# An antibody Fv against a colicin E3/pyocin S6 family cytotoxin

Target, a colicin E3/pyocin S6 family cytotoxin from Paraburkholderia (possibly one domain of it): MATLNAGGNGGDGRQTNPSKADSPVWQGLNNAGKGIKTDGQLFYEWDYTHSDIEVYNKRGEHLGSMDPVTGQIYKPAVRGRTLNR

Starting Fv, with each chain numbered sequentially: VH: DVQLQESGPSLVKPSQTLSLTCSVTGDSVTSDIWSWIRKFPGNRLEYMGYVDIGGNAGYNPSLKSRISITRDTSKNQYYLDLNSVTTEDTATYYCANYLGEYWGQGTLVTVSA VL: DIVLTQSPATLSVTPGNSVSLSCRASQSISDNLHWYQQKSHESPRLLIKYASDLESGIPSRFRGRGRGTRFRLSINSVETEDFGMYFCQQGKGEILTFGGGTKLEIK

Backbone model:
């Protein structure tokens, strides 16, 4: 068991989040170009500061942050944050 | 194309719970943030609260002790429950998404004895 | 709470002329200010998001600007279908709030 000084916590009491490469949620998503991923409905961007996943609708509006291990939405939407493609 | 439709009673007695349904078509209730907004007599608008894509709700603090917003993903609907209503809750109630890109047509709810 | 003050309360205009509507916030909201139109017996309609971004399907005669605490909605060459209520809404605070509205009416 190793504790890392990563940039974020998960929603399940975890003290650190995995890297992008080690995120089972991120690795399970489909490429949508320019480092963006999708599940066919929503769009996803990796947040290197918090090591989690930012979620956007088809209009590019931020809907919340997703736990990179559990896939749960654990942070609320940040108004004004948009996805550029 | 996305459409929202409010449904529920048009008349509610004081002290009862006002319960409304918003039916969403053309989009999934899990693909956006969905809100309730009301317009009082005299053209004042009040944002009541929302439910997000994870099913988490946020509420206007002035209503926090009385309001509940929930959803049912299988029916593609979300709901407003407002407890202990008074005549001051008489308003037209709207469902809308995140920034109000889509609005329902609104439903007038009158609270009277 | 962030209070939005709209002025004037009523604005009378002859079609073809241009108008500007004001919305003032009690504290800085950056560009988190949205504009809605509501005609009689209709639901609100989003016109402008984030102070200046024209919503799809809205005529280009509508223009928003502003940042911080002062915002304006301009309508170039007002048309008869533009008469109605106009509301601003802030999206910065934990509690979202609307302004009191400006009624745009025919002169």
């Amino acid at each position: 068991m190793a504790t890392l000084n990563a940039g974020g916590n998960g929603g399940d009491g975890r003290q650190t989040n995995p890297s992008k490469a080690d995120s089972p949620v991120w690795q399970g998503l489909n490429n949508a170009g320019k480092g963006i991923k999708t599940d066919g409905q929503l769009f996803y961007e990796w947040d290197y500061t918090h090591s989690d996943i930012e979620v956007y609708n088809k209009r590019g509006e931020h809907l919340g942050s997703m736990d990179p291990v559990t896939g749960q939405i654990y942070k609320p939407a940040v108004r004004g944050r948009t996805l550029n493609r | 194309d996305v459409q929202l439709q409010e449904s529920g009673p048009s008349l509610v007695k004081p002290s009862q719970t006002l319960s409304l349904t918003c039916s969403v078509t053309g989009d999934s209730v899990t693909s956006d943030i969905w809100s309730w907004i009301r317009k009082f007599p005299g053209n004042r608008l009040e944002y009541m609260g929302y439910v997000d894509i994870g099913g988490n709700a946020g509420y206007n603090p002035s209503l926090k002790s009385r309001i509940s917003i929930t959803r049912d993903t299988s029916k593609n609907q979300y709901y407003l429950d407002l407890n202990s209503v008074t005549t001051e809750d008489t308003a037209t109630y709207y469902c809308a998404n995140y920034l109000g890109e889509y609005w329902g047509q609104g439903t007038l709810v009158t609270v009277s004895a | 709470d962030i209070v939005l003050t709209q002025s004037p309360a009523t604005l009378s205009v002859t079609p073809g002329n241009s108008v500007s509507l004001s919305c003032r916030a009690s504290q800085s909201i950056s560009d988190n200010l949205h504009w809605y139109q509501q005609k009689s017996h209709e639901s609100p309609r989003l016109l402008i998001k984030y102070a200046s971004d024209l919503e799809s399907g809205i005529p280009s005669r509508f223009r928003g600007r502003g940042r911080g605490t002062r915002f304006r909605l301009s309508i170039n060459s007002v048309e008869t279908e533009d008469f109605g209520m106009y509301f601003c809404q802030q999206g910065k605070g934990e509690i979202l709030t609307f302004g009191g509205g400006t009624k745009l009416e025919i002169k």

All structures and effects described here are computed predictions of the interface, not measurements.

## The heavy-chain loops and their light-chain neighbours

Heavy D32H, Y98S and Y102Q together are predicted to weaken binding greatly relative to the parent sequence, meaning the best design so far. In the parent, heavy Asp32 forms a salt bridge with target Arg59, heavy Tyr102 grazes that arginine, and heavy Tyr98 lies against target Glu61 and hydrogen-bonds to the His62 backbone. The mutant cannot be placed reliably, perhaps because it sheds a charge and two rings at once.

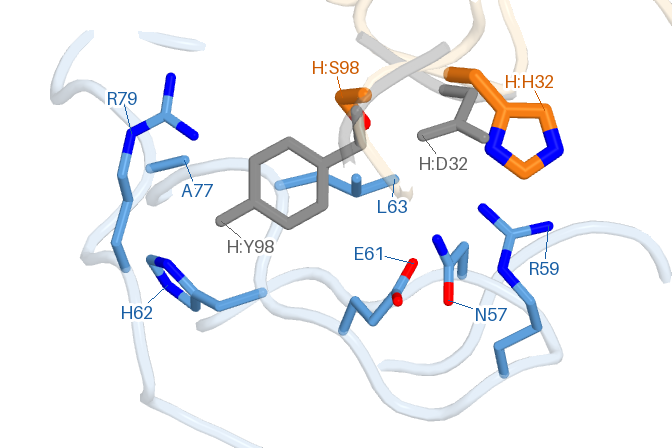
Heavy Y98S and D32H overlaid on the parent pose near target Arg59, Glu61 and His62, with old side chains gray, new ones orange and target residues blue. Dashes in these pictures mark polar contacts in a single prediction; a bond that most other predictions lack is treated as absent in the text.

A mutant combining heavy I33Y and L99K with light L96E is predicted to bind far worse. Heavy Ile33 normally rests on target Leu63, light Leu96 rests on target Arg79, and heavy Leu99 brushes target Glu61 and Arg79. No convincing complex emerges, so the effects of added bulk and new charges cannot be separated.

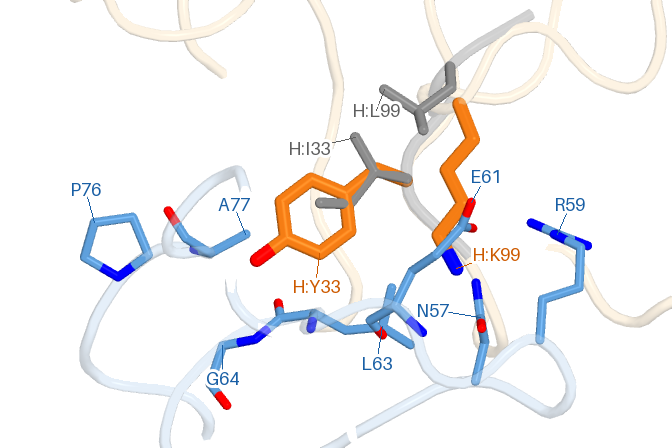
Heavy I33Y and L99K overlaid on the parent pose near target Glu61 and Leu63.

Heavy I53V alone is predicted to impair binding severely. The isoleucine sits against target Val55, Leu63 and Ile73, and with valine the pose becomes uncertain. Valine is just one carbon smaller, which suggests that this hydrophobic patch needs isoleucine's full reach.

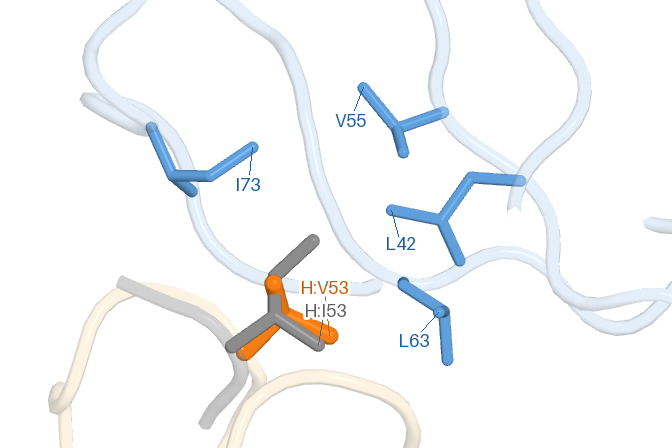
Heavy I53V with target Val55, Leu63 and Ile73.

With light N32R and L96K, the Fv is predicted to bind much worse. Light Asn32 skims target Arg79 and Gly80, while light Leu96 leans on Arg79. The mutant has no dependable pose, plausibly because it brings positive charges toward an arginine.

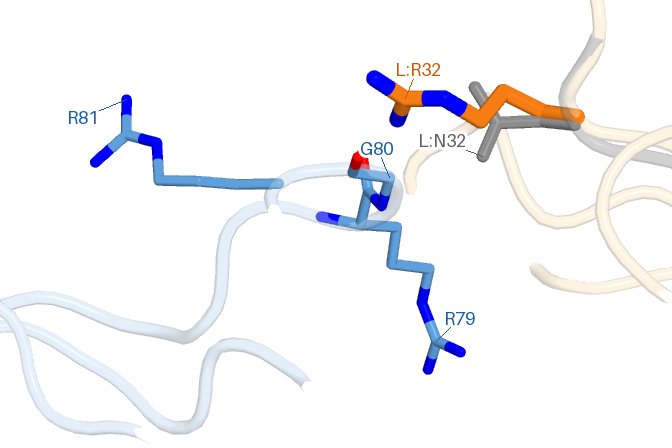
Light N32R overlaid on the parent pose near target Arg79, Gly80 and Arg81.

Heavy Y102E is predicted to strengthen binding greatly and gives the new parent sequence. The tyrosine, at the end of CDR-H3, only grazes target Arg59. A salt bridge would be the natural explanation, but the glutamate makes no persistent target contact, leaving the gain unexplained.

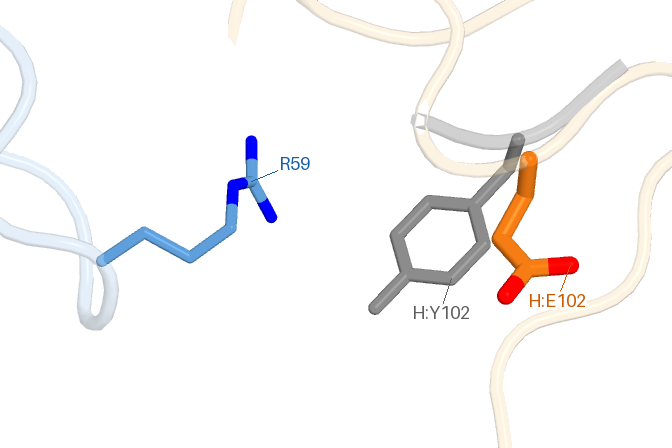
Heavy Y102E with target Arg59.

## CDR-L3, CDR-H1 and CDR-H2

Light G91V is predicted to weaken binding sharply. The glycine has only marginal contact with target Arg79, yet the mutant cannot be positioned with confidence. A beta-branched side chain may disturb the shape of CDR-L3, though the contacts do not establish this.

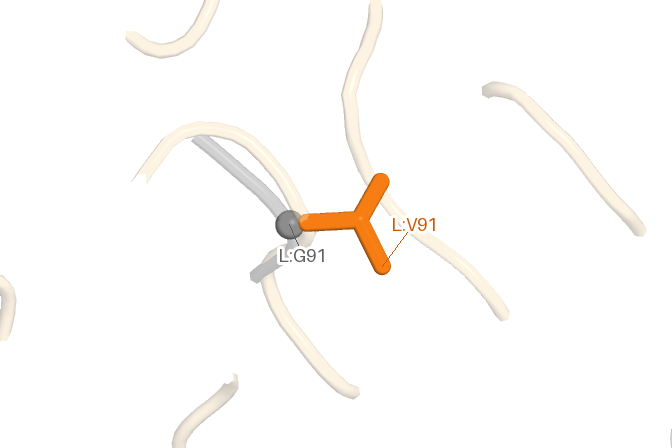
Light G91V overlaid on the parent pose, with no target residue close enough to draw.

The combination of heavy I33L, heavy N56R and light L96I is predicted to impair binding severely. In the parent, heavy Ile33 meets target Leu63, heavy Asn56 hydrogen-bonds to the backbone of target Ile73, and light Leu96 just reaches target Arg79. The mutant's placement is unreliable, and either the long arginine or the reshaped hydrophobic side chains could be responsible.

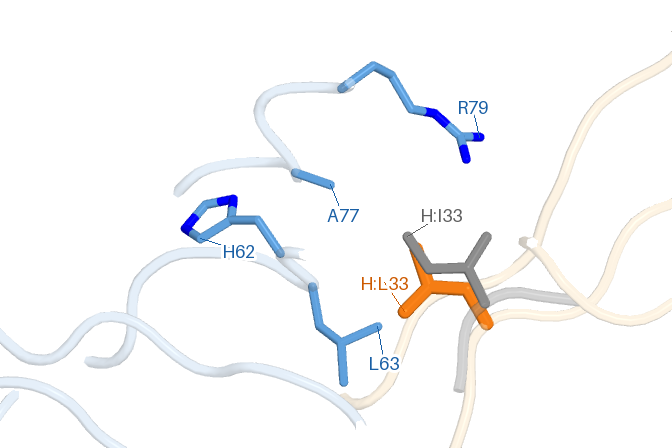
Heavy I33L overlaid on the parent pose near target His62 and Leu63.

Heavy D27Y with S28K is predicted to bind worse. Both original residues skim target Gln41. The lysine still does, the tyrosine settles against target Lys58, and heavy Ser31 gains contact with target Leu42. However, hydrogen bonds from heavy Tyr47 to target Arg79 and from heavy Asn56 to the target Ile73 backbone disappear, as does heavy Tyr98's packing against target His62. The peripheral gains seem not to cover these losses.

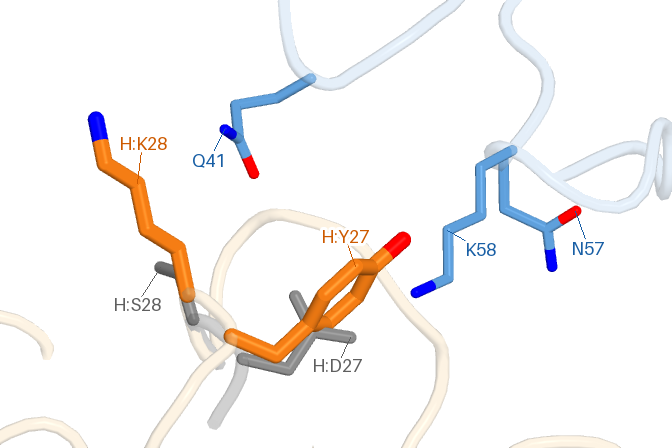
Heavy D27Y and S28K with target Gln41, Asn57 and Lys58.

Pairing heavy I33V with light E94W is predicted to weaken binding greatly. The tryptophan lies against target Pro76 and Ala77, where the glutamate only brushed Arg79. But the shorter heavy Val33 scarcely reaches target Leu63, and heavy Asn56 loses its bond to the target Ile73 backbone. The new aromatic contact apparently cannot make up for this looser fit.

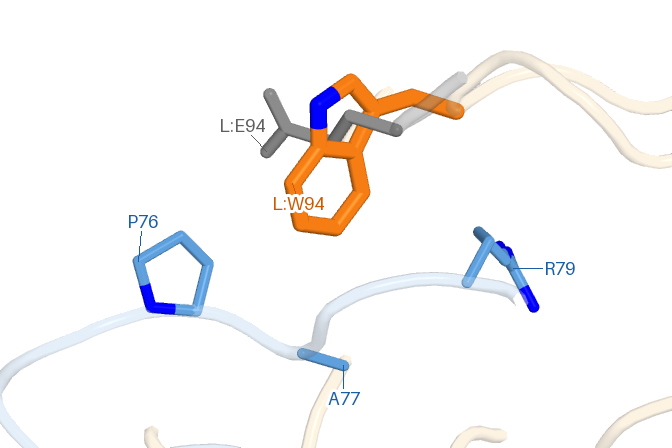
Light E94W with target Pro76, Ala77 and Arg79.

On its own, heavy G54S is predicted to impair binding. Like the glycine, the serine hardly meets target Ile73, but the surrounding interface shifts. Heavy Ile53 leaves target Val55, heavy Asn56 loses its bond to the target Ile73 backbone, and light Lys49 loses its salt bridge to target Glu61. That glutamate now lies near the like charge of heavy Asp32. New packing by heavy Leu99 and light Tyr50 seems insufficient compensation.

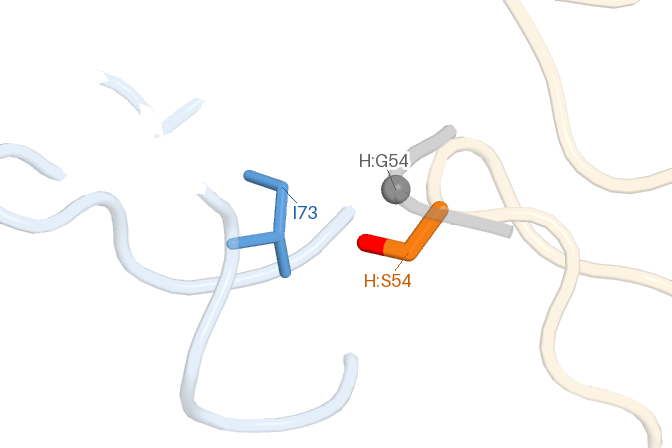
Heavy G54S with target Ile73.

A mutant carrying heavy V29I and D32F plus light G91A is predicted to bind far worse. Heavy Val29 has no lasting target contact and light Gly91 very little, whereas heavy Asp32 hydrogen-bonds to target Asn57 and pairs with Arg59. Phenylalanine can do neither, a plausible but untested reason why no clear pose is found.

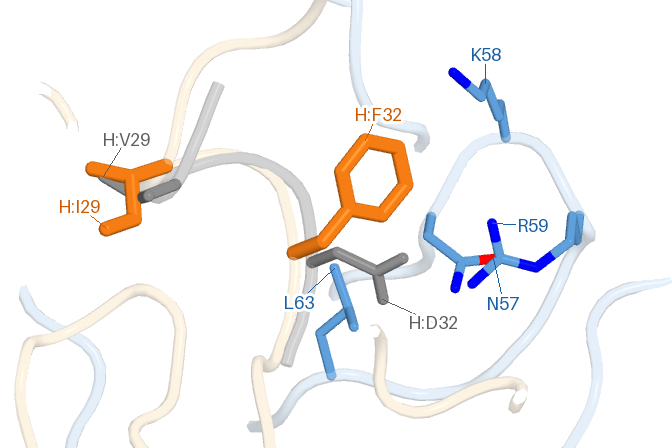
Heavy D32F and V29I overlaid on the parent pose near target Asn57 and Arg59.

## Around CDR-H3

Heavy S31A, L99Y and E102Y are together predicted to improve binding, and all carry forward into the parent sequence. Heavy Leu99 only brushed target Glu61, but tyrosine spreads across Glu61, His62 and Arg79 and hydrogen-bonds to the His62 backbone, using both its broad ring and its polarity. The restored heavy Tyr102 now packs against and hydrogen-bonds to target Arg59, while heavy Ala31 keeps serine's packing on target Gln41 without the hydrogen bond.

Light Asn32 and Tyr50 also gain bonds to the target backbone at Arg79 and Gly80, respectively, although heavy Asp32, Tyr47 and Tyr98 each give up some contact. The tyrosines look important, but no substitution is isolated.

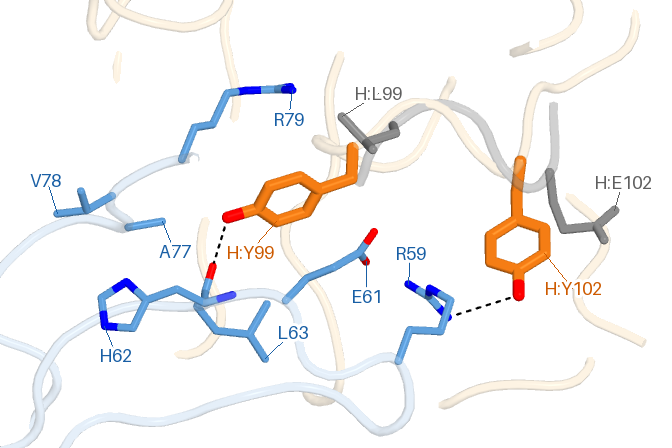
Heavy L99Y and E102Y with target Arg59, Glu61, His62 and Arg79.

Heavy D27M and I33T with light K49H are predicted to weaken binding. Heavy position 27 stays clear of the target, and light His49 just reaches target Arg59. The smaller, polar heavy Thr33 retains little of isoleucine's contact with target Leu63. Target Arg59 gains a salt bridge to light Glu55 but loses heavy Asp32 and Tyr102, apparently a poor exchange.

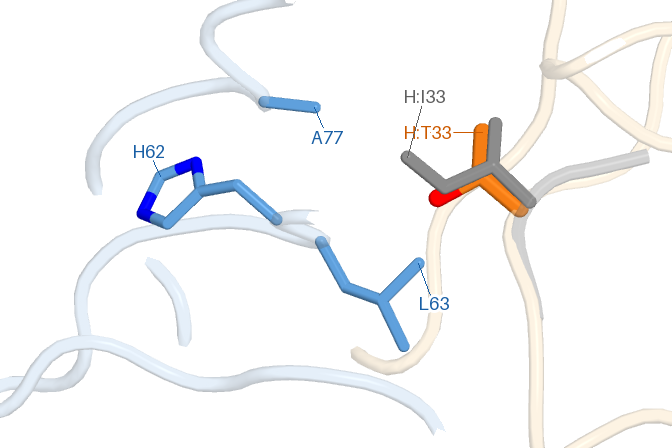
Heavy I33T with target His62, Leu63 and Ala77.

Heavy Y98T is predicted to leave binding about the same, so the parent sequence stays. The tyrosine rests on target Arg79, which threonine only grazes. The ring seems dispensable here, perhaps because heavy Tyr99 also covers that arginine.

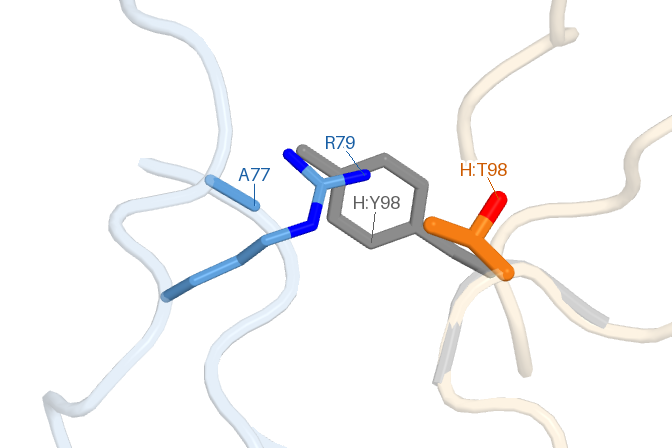
Heavy Y98T with target Ala77 and Arg79.

## The surfaces facing target Ile73 and Arg79

With heavy G54S and light L96E, the Fv is predicted to bind better, and this mutant becomes the parent sequence. Light Glu96 replaces leucine's packing on target Arg79 with a salt bridge. Where glycine made only slight contact, heavy Ser54 now sits against target Gln72 and Ile73 and hydrogen-bonds to the Ile73 backbone. Heavy Asp52 also closes in on that isoleucine. Both substitutions appeared in earlier mutants predicted to bind worse, so their value seems to depend on each other or on the surrounding sequence.

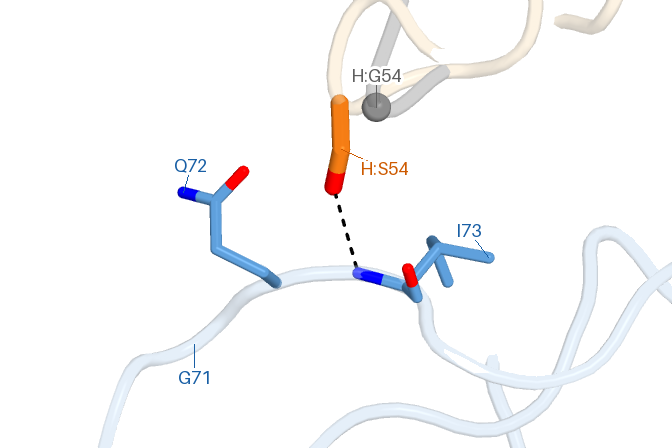
Heavy G54S with target Gly71, Gln72 and Ile73.

Heavy I53T and E101P with light G91Q are predicted to impair binding. The threonine keeps target Leu63 and picks up Leu42, but abandons Val55 and Ile73. Proline removes heavy Glu101's packing and salt bridge with target Arg59, along with its proximity to the like-charged target Glu61. Light Gln91 and Gly93 gain backbone hydrogen bonds to target Arg79 as light Asn32 loses its bond there. The hydrophobic and ionic losses probably dominate.

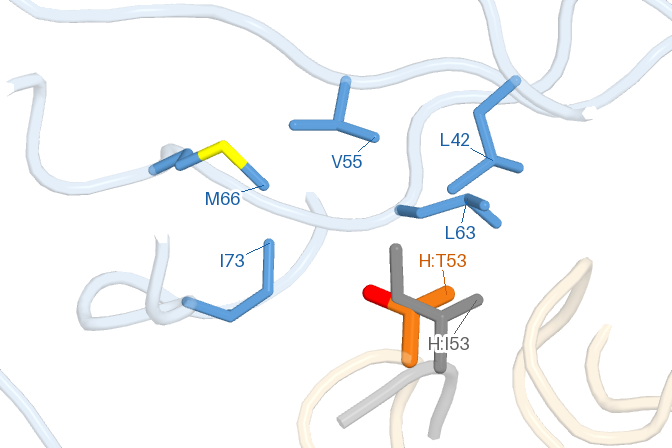
Heavy I53T with target Leu42, Val55, Leu63 and Ile73.

The mutant with heavy Y98M, heavy G100Y and light Y50E is predicted to bind worse. Heavy Met98 contacts target Ala77 instead of Arg79, which the new heavy Tyr100 only skims. Light Glu50 lacks the tyrosine's packing against target Arg79 and Gly80 and its bond to the Gly80 backbone. Light Tyr36 gains a bond to Arg79, but light Asn32 loses its own and heavy Tyr99 slips off target His62. Poorer coverage of these target loops is the likely cost.

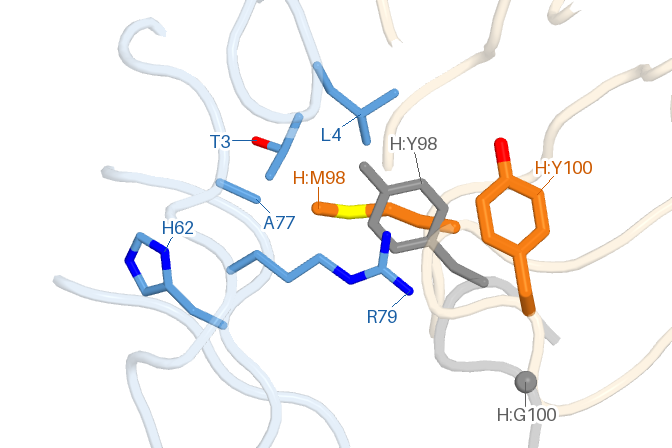
Heavy Y98M and G100Y with target His62, Ala77 and Arg79.

## The whole interface

The best design carries heavy S31A, G54S and L99Y and light L96E, with heavy position 102 back at tyrosine. It has a confidently modelled interface and is predicted to bind far better than the starting Fv.

Final sequence: VH: DVQLQESGPSLVKPSQTLSLTCSVTGDSVTADIWSWIRKFPGNRLEYMGYVDISGNAGYNPSLKSRISITRDTSKNQYYLDLNSVTTEDTATYYCANYYGEYWGQGTLVTVSA VL: DIVLTQSPATLSVTPGNSVSLSCRASQSISDNLHWYQQKSHESPRLLIKYASDLESGIPSRFRGRGRGTRFRLSINSVETEDFGMYFCQQGKGEIETFGGGTKLEIK

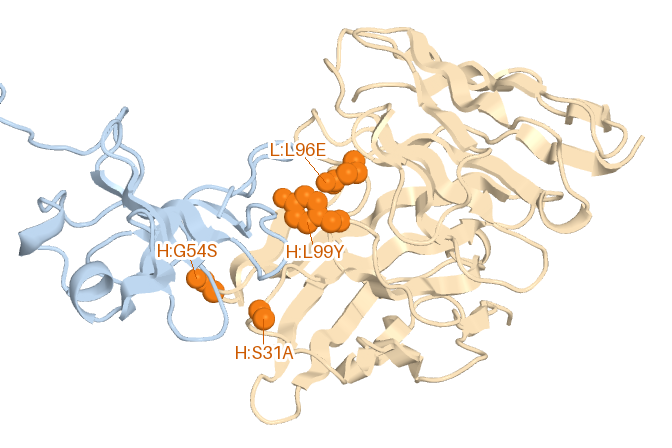
The final complex, with the target pale blue, the binder pale orange and side chains that differ from the start as orange spheres.

The predictions favor close hydrophobic packing on target Val55, Leu63 and Ile73, supplied by isoleucines at heavy 53 and 33. They favor acidic partners for the target's arginines: heavy Asp32 and Glu101 for Arg59, and light Glu96 for Arg79. Tyrosines at heavy 99 and light 50 suit the target loops at Glu61–His62 and Arg79–Gly80, combining packing with hydrogen bonds to the backbone. Small polar residues at heavy 54 and 56 can bond to the target Ile73 backbone, although serine at 54 depends on context. Heavy 98 tolerates threonine once Tyr99 is present.

The clearest substitutions to avoid are valine at heavy 53 and at light 91, each predicted to weaken binding greatly by itself. With less certainty, because the evidence comes from combined substitutions, the predictions also disfavor replacing heavy Ile33, removing the acids beside target Arg59 and placing positive charge near target Arg79.